Shaping an antibody against a Micromonospora hydrolase

The starting design is an antibody Fv set against an alpha/beta fold hydrolase from Micromonospora. Its light chain rests on a helix and a nearby strand of the target, while its heavy chain meets a group of surface loops. Every structure and outcome here is a computer prediction, and nothing has been measured.

Target sequence: MRREMAALDDGAVVAGHSVGGTILINTLAERSPERKLTAIVLIAAPFVGAGGWAGDEFTLPHDLGARLPHGVPVHVFHGLQDETAPPSHADRYARAIPQARVHRLPGRDHQLGNDLSEVAAAIGPDGPVS

Starting design: VH: DVQLQESGPSLVKPSQTLSLTCSVTGDPSSIYLWSWIRKFPGNRLEYMGYVRKDGKAKYNPSLKSRISITRDTSKNQYYLDLNSVTTEDTATYYCANASFDYWGQGTLVTVSA VL: DIVLTQSPATLSVTPGNSVSLSCRASQSVESYLHWYQQKSHESPRLLIKYANELESGIPSRFSGSGSGTDFTLSINSVETEDFGMYFCQQIDKFPYTFGGGTKLEIK

Co-folded model of the target and the binder:
Amino acid sequence: MRREMAALDDGAVVAGHSVGGTILINTLAERSPERKLTAIVLIAAPFVGAGGWAGDEFTLPHDLGARLPHGVPVHVFHGLQDETAPPSHADRYARAIPQARVHRLPGRDHQLGNDLSEVAAAIGPDGPVS
Amino acid sequence: DVQLQESGPSLVKPSQTLSLTCSVTGDPSSIYLWSWIRKFPGNRLEYMGYVRKDGKAKYNPSLKSRISITRDTSKNQYYLDLNSVTTEDTATYYCANASFDYWGQGTLVTVSA
Amino acid sequence: DIVLTQSPATLSVTPGNSVSLSCRASQSVESYLHWYQQKSHESPRLLIKYANELESGIPSRFSGSGSGTDFTLSINSVETEDFGMYFCQQIDKFPYTFGGGTKLEIK
């Protein structure tokens, strides 16, 4: 399933949780967005490809980072007690997206304990690009 | 800073339940999970299990139904109950936070008739 | 359970020399491996997190490397306060098992 990015007048942060994040990143690798993105955020996203899950419709390439919009920060957040998508999938994203910052969250599950404060801090006014 | 301290009996008889408390001081609001670990004579460490801030727990299968880990958030205390102990449960017991950068000082529990 | 095998069991070293300690996992744990120091009558002290990230307050003579199944803790110019036990722990798959330890002692 593909999903078009929501666009904002002053640039957009796009975020995907779980499989939605995996679909988001694959879509961005295949198609350039119509608007400039401020950041790309993956939250508890499984990696479909080598070292992760098997995929029938697509597999994420090992050079995924080279296929993403140039100059756009990428953040990967993953809880260390995630029983749905293993935390090792965040390491696979780190390998495939060398520019990504990986945020390992001890004590957090697939929902990050319903606490997105680290995500908000990474993309807020004082976030990764100030 | 967070401080952890284990407390409970130092001597427990076989077949009894070993009950320990981990008391937390400082700012525990940033901690989502508390672990229990024990160290046997001979320097072997065993991860026993954890309880999450929301009360969900997970236990090492080696301990099966003998173990219970619970918490009382109003007291900032976390509890270990280990049922039907034997001399093989003699160990130093530690509590630790989710990132393992804070450990209690440990409490030696001897199981002996 | 993931088995962590540490070697050597004992490592004797003269202060000032450098050493490397090994931890090998029975299956890949990616980067999810921590290193600890434990001195007599003390709690474990986290040294290295996620295979290679130095914990705050730990001297820079400590470093970690490796991924997957083979990991190394290096201590450059060992100091007298470094003697004691060293443990690795994997935090990839529950239960979060520990290695059997390496004793670092004065030669």

Numbering is sequential along each chain, and antibody residues are marked heavy or light. Light Glu30, Ser31 and Tyr32 face the target helix from Pro87 to Arg95, and light Tyr50 and Glu53 meet the target's strand residue Arg104. The heavy chain touches the target's Gln81, Glu83 and the loop from Pro106 to Asp109. Each step is compared with the baseline, the best design up to that point.

1. What happens when heavy tyrosine 32 goes to leucine? Result: predicted binding is reduced. In CDR-H1, the tyrosine lies against the target's Gly107 and Arg108 and hydrogen bonds to its Asp115. Leucine is shorter and has no polar group, but the variant has no reliable pose, so the contacts cannot show which difference matters. The starting design remains the baseline.

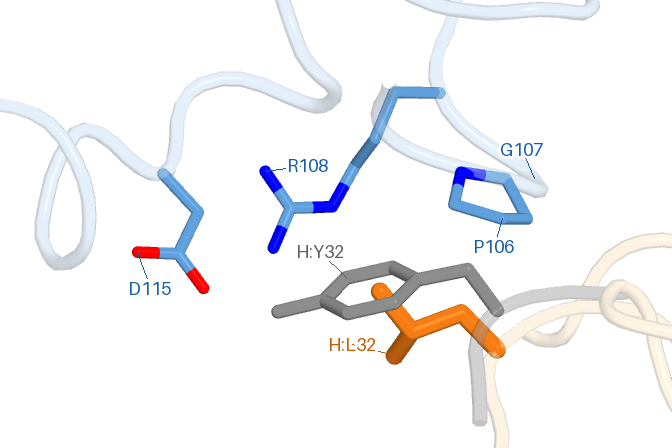
Heavy tyrosine 32 to leucine, overlaid on the earlier pose near target Pro106, Gly107, Arg108 and Asp115, with the old side chain gray, the new one orange and target residues blue. These views use one predicted model apiece and draw its polar contacts as dashes; the text goes by what most predictions agree on, which may be fewer bonds.

2. How does heavy arginine 52 to tyrosine fare? Result: it reduces predicted binding. This CDR-H2 arginine rests on the target's Asp109 and forms a salt bridge with it. A neutral tyrosine cannot supply the opposite charge, which may be why the variant finds no convincing placement. Arginine stays.

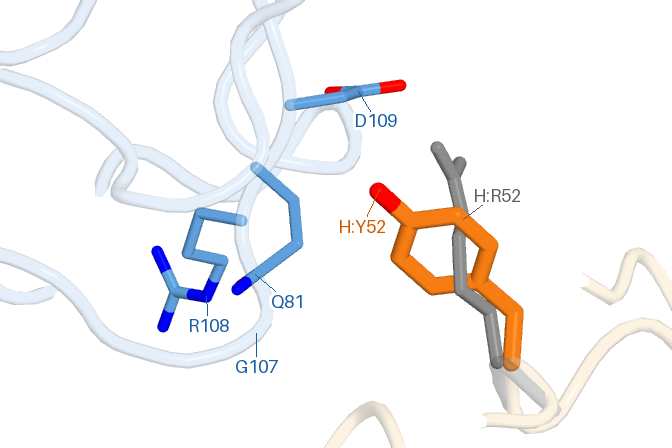
Heavy arginine 52 to tyrosine, with target Gln81, Gly107, Arg108 and Asp109.

3. What does light glutamate 30 to aspartate do? Result: predicted binding is improved. The CDR-L1 glutamate touches Ser88 and Asp91 on the target helix and pairs with its Arg92 and Arg95. The shorter aspartate keeps the Arg92 salt bridge and remains close to the like-charged Asp91, but loses Ser88 and Arg95 in this pose. The contacts do not explain the gain. Light Asp30 enters the baseline.

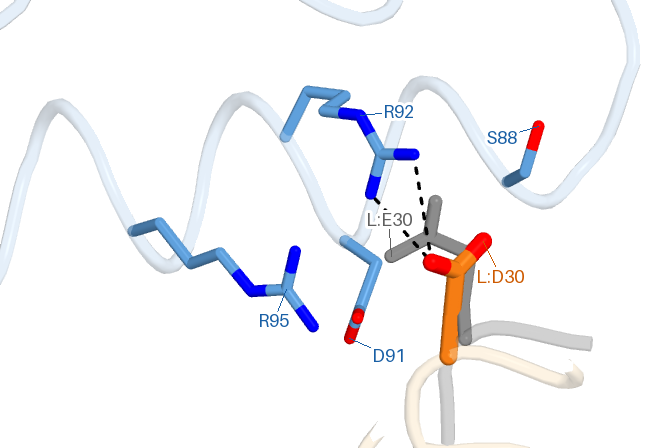
Light glutamate 30 to aspartate, with target Ser88, Asp91, Arg92 and Arg95.

4. What follows from heavy tyrosine 32 to glutamine? Result: predicted binding is essentially unchanged. In the current baseline, the tyrosine hydrogen bonds to the target's Arg108 as well as Asp115. Glutamine keeps the Arg108 bond and the packing on Gly107 and Arg108, but gives up Asp115. Elsewhere, light Tyr32 gains a hydrogen bond to the target's Asp91. Neither the ring nor the Asp115 bond seems essential, and the baseline stands.

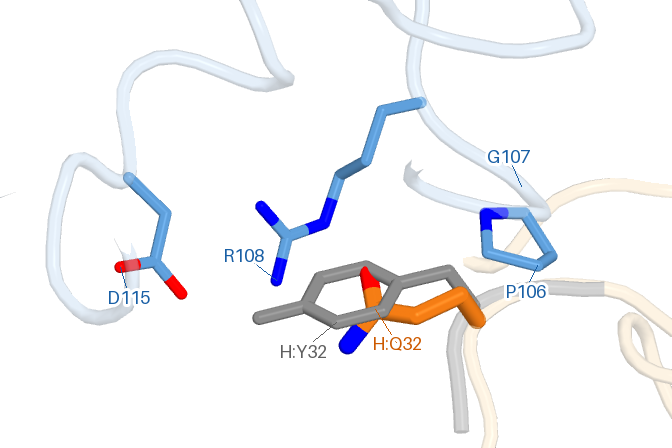
Heavy tyrosine 32 to glutamine, with target Pro106, Gly107, Arg108 and Asp115.

5. What is the effect of light glutamate 53 to arginine? Result: predicted binding is sharply reduced. The glutamate, in CDR-L2, forms a salt bridge with the target's Arg104. Reversing its charge would set one arginine against another, a likely reason that no dependable pose emerges. Glutamate is retained.

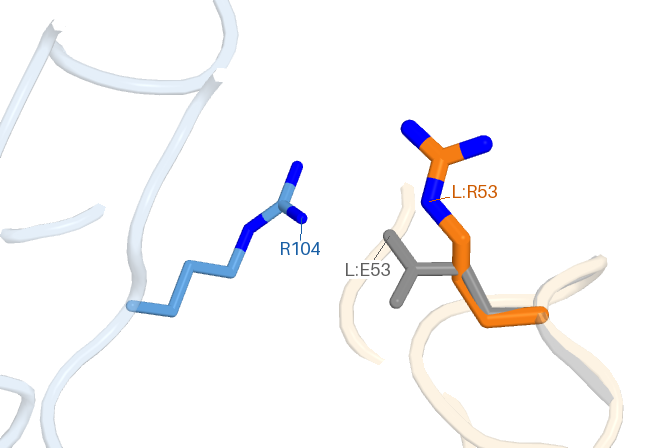
Light glutamate 53 to arginine, overlaid on the earlier pose beside target Arg104.

6. How does the design respond to light tyrosine 50 to lysine? Result: a large reduction in predicted binding. This CDR-L2 ring lies against the target's Leu80 and Arg104. Lysine lacks that broad, flat surface and brings a positive charge near the arginine. Either could contribute, though the variant's pose is too uncertain to tell. The substitution is dropped.

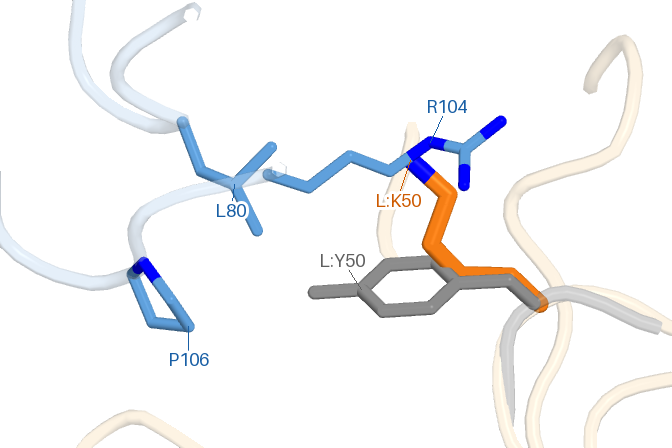
Light tyrosine 50 to lysine, overlaid on the earlier pose with target Leu80, Arg104 and Pro106.

7. What comes of heavy serine 99 to glutamate? Result: predicted binding is greatly reduced. The small CDR-H3 serine only grazes the target's Pro106. The glutamate variant cannot be placed with confidence, perhaps because a longer, charged side chain fits poorly beside the nonpolar proline ring. Even a position with little contact can limit what fits. The baseline keeps serine.

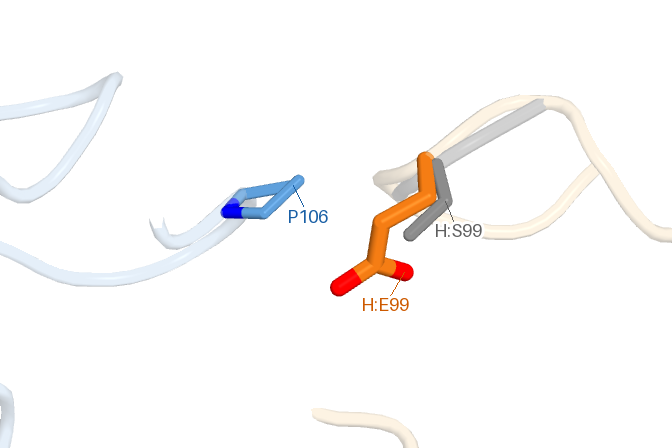
Heavy serine 99 to glutamate, overlaid on the earlier pose beside target Pro106.

8. What happens with light tyrosine 32 to threonine? Result: the substitution strongly reduces predicted binding. This CDR-L1 tyrosine spreads across the target's Leu80, Pro87, Ser88, Asp91 and Arg104, and hydrogen bonds to the Pro87 backbone. Threonine yields no trustworthy pose. Short, polar and branched close to the backbone, it may offer too little nonpolar surface to this patch. It is not carried forward.

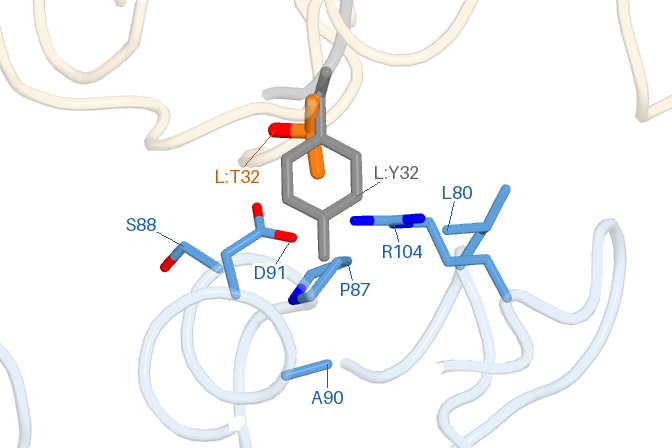
Light tyrosine 32 to threonine, with target Leu80, Pro87, Ser88, Ala90, Asp91 and Arg104.

9. What happens with light tyrosine 32 to leucine? Result: predicted binding is improved. Leucine packs against the target's Pro87 alone, giving up the tyrosine's other contacts and its backbone hydrogen bond. Together with threonine, this suggests that the position needs enough nonpolar reach to cover the proline. The contacts do not show why leucine surpasses tyrosine. Light Leu32 joins Asp30 in the baseline.

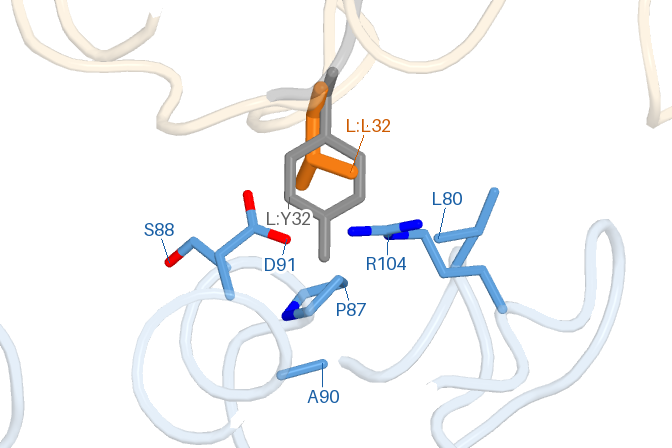
Light tyrosine 32 to leucine, with target Leu80, Pro87, Ser88, Ala90, Asp91 and Arg104.

10. How does heavy lysine 58 to arginine fare? Result: there is no real change in predicted binding. The CDR-H2 lysine forms a salt bridge with the target's Glu83, which arginine only brushes despite having the same charge. Light Asp30 also loses a salt bridge to the target's Arg95 that is present in the current baseline. These particular pairings appear to be dispensable. Lysine stays.

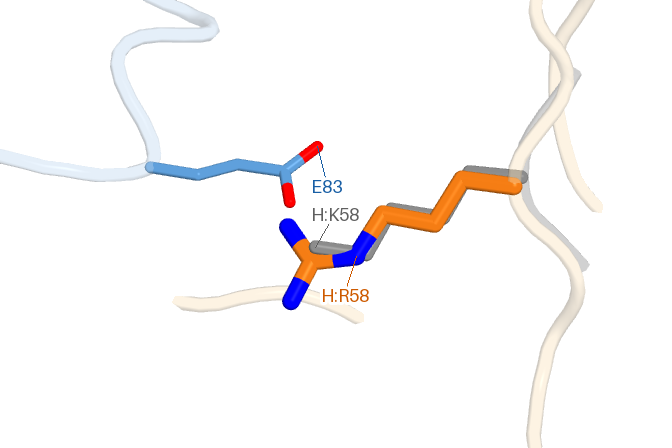
Heavy lysine 58 to arginine, beside target Glu83.

11. What does light aspartate 92 to glutamate do? Result: predicted binding is about the same. In CDR-L3, the aspartate scarcely reaches the target's Ser88. Glutamate, longer by one carbon, settles against that serine, but the closer contact brings no clear benefit. The baseline keeps aspartate.

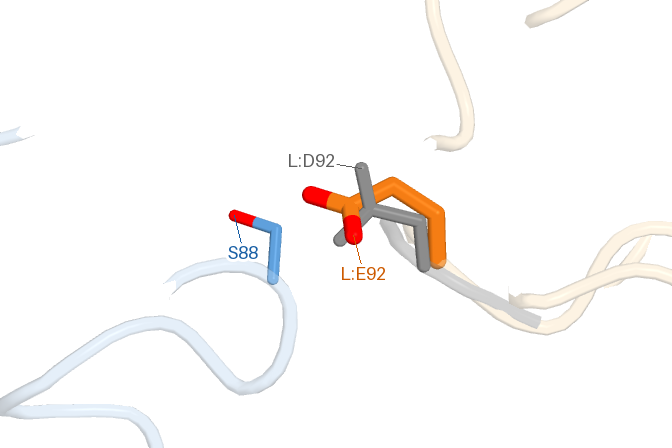
Light aspartate 92 to glutamate, beside target Ser88.

12. What follows from combining heavy tyrosine 32 to leucine, heavy serine 99 to alanine, light aspartate 30 to glutamate and light aspartate 92 to glutamate? Result: together they improve predicted binding. Heavy Leu32 keeps the packing on the target's Gly107 and Arg108 without the tyrosine's hydrogen bonds. Heavy Ala99 rests on the target's Pro106, which serine only grazed, a natural match of nonpolar surfaces. Light Glu30 makes the same contacts as the baseline's aspartate, including salt bridges to the target's Arg92 and Arg95. Light Glu92 now hydrogen bonds to the target's Ser88. No single substitution can take the credit. Heavy Leu32 alone lowered predicted binding in step 1, and light Glu92 alone made little difference, so the surrounding residues seem to matter. All four enter the baseline.

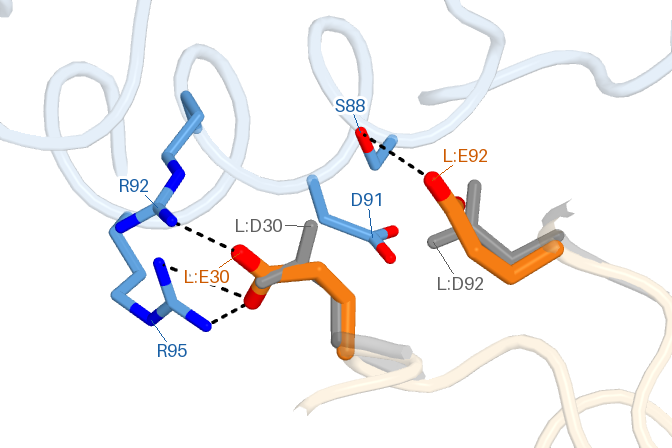
Light aspartate 30 to glutamate and light aspartate 92 to glutamate, with target Ser88, Asp91, Arg92 and Arg95.

13. What is the effect of light tyrosine 50 to isoleucine? Result: predicted binding is much reduced. The ring that covers the target's Leu80 and Arg104 gives way to a branched, nonpolar side chain, and no reliable pose is found. Since both lysine and uncharged isoleucine fare badly, charge cannot be the whole story, and the tyrosine's size and flat shape probably matter. Tyrosine is kept.

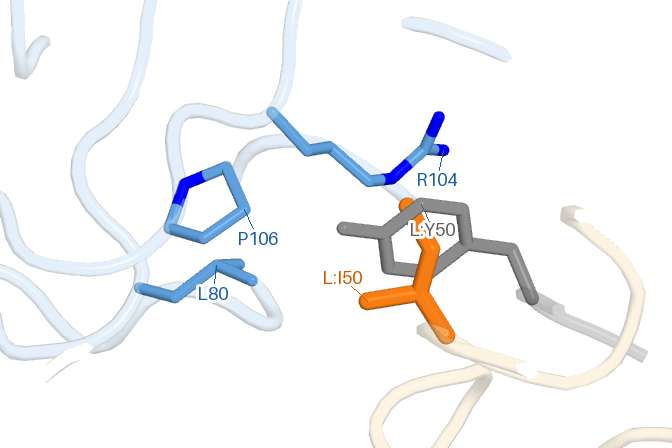
Light tyrosine 50 to isoleucine, with target Leu80, Arg104 and Pro106.

14. What comes of heavy tyrosine 50 to threonine? Result: a steep reduction in predicted binding. This CDR-H2 tyrosine leans on the target's Gln81. Threonine keeps a hydroxyl but is probably too short to reach the glutamine, and the variant has no well-defined pose. The baseline holds.

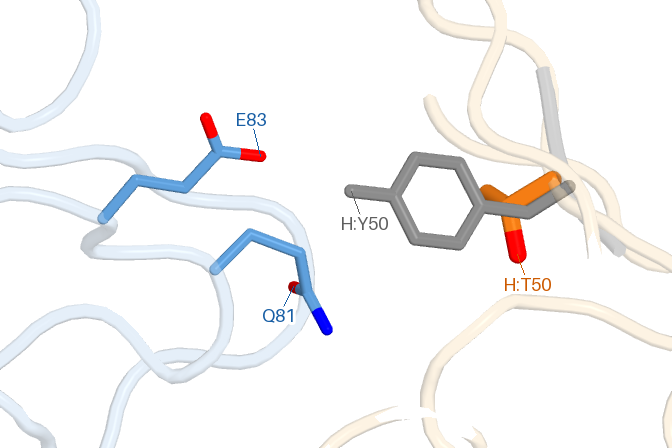
Heavy tyrosine 50 to threonine, overlaid on the earlier pose with target Gln81 and Glu83.

The best design overall comes from step 12. It differs from the start at heavy Leu32, heavy Ala99, light Leu32 and light Glu92, with light position 30 back at glutamate. Its predicted binding is greatly improved over the start, though confidence in the modelled interface is only moderate.

Final design: VH: DVQLQESGPSLVKPSQTLSLTCSVTGDPSSILLWSWIRKFPGNRLEYMGYVRKDGKAKYNPSLKSRISITRDTSKNQYYLDLNSVTTEDTATYYCANAAFDYWGQGTLVTVSA VL: DIVLTQSPATLSVTPGNSVSLSCRASQSVESLLHWYQQKSHESPRLLIKYANELESGIPSRFSGSGSGTDFTLSINSVETEDFGMYFCQQIEKFPYTFGGGTKLEIK

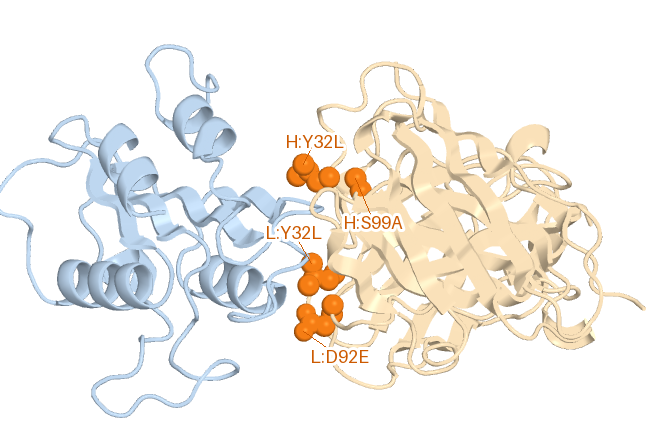
The whole final complex, with the target pale blue, the antibody pale orange and the side chains that differ from the start as orange spheres.

For this target, the predictions favor tyrosine at light 50 over the target's Leu80 and Arg104, and at heavy 50 against its Gln81. They favor opposite charges, with light Glu53 facing the target's Arg104 and heavy Arg52 facing its Asp109. Either acid serves at light 30 near the target's Arg92 and Arg95, and either lysine or arginine at heavy 58 near its Glu83. The target's prolines appear to suit nonpolar partners: leucine at light 32 on Pro87 and, within the combined substitutions, alanine at heavy 99 on Pro106. Heavy Leu32 and light Glu92 are favored only as part of that combination. The predictions weigh against replacing either tyrosine 50 with a nonaromatic residue, placing a positive charge by the target's Arg104, removing the one by its Asp109, putting glutamate beside its Pro106, or shrinking light 32 to threonine.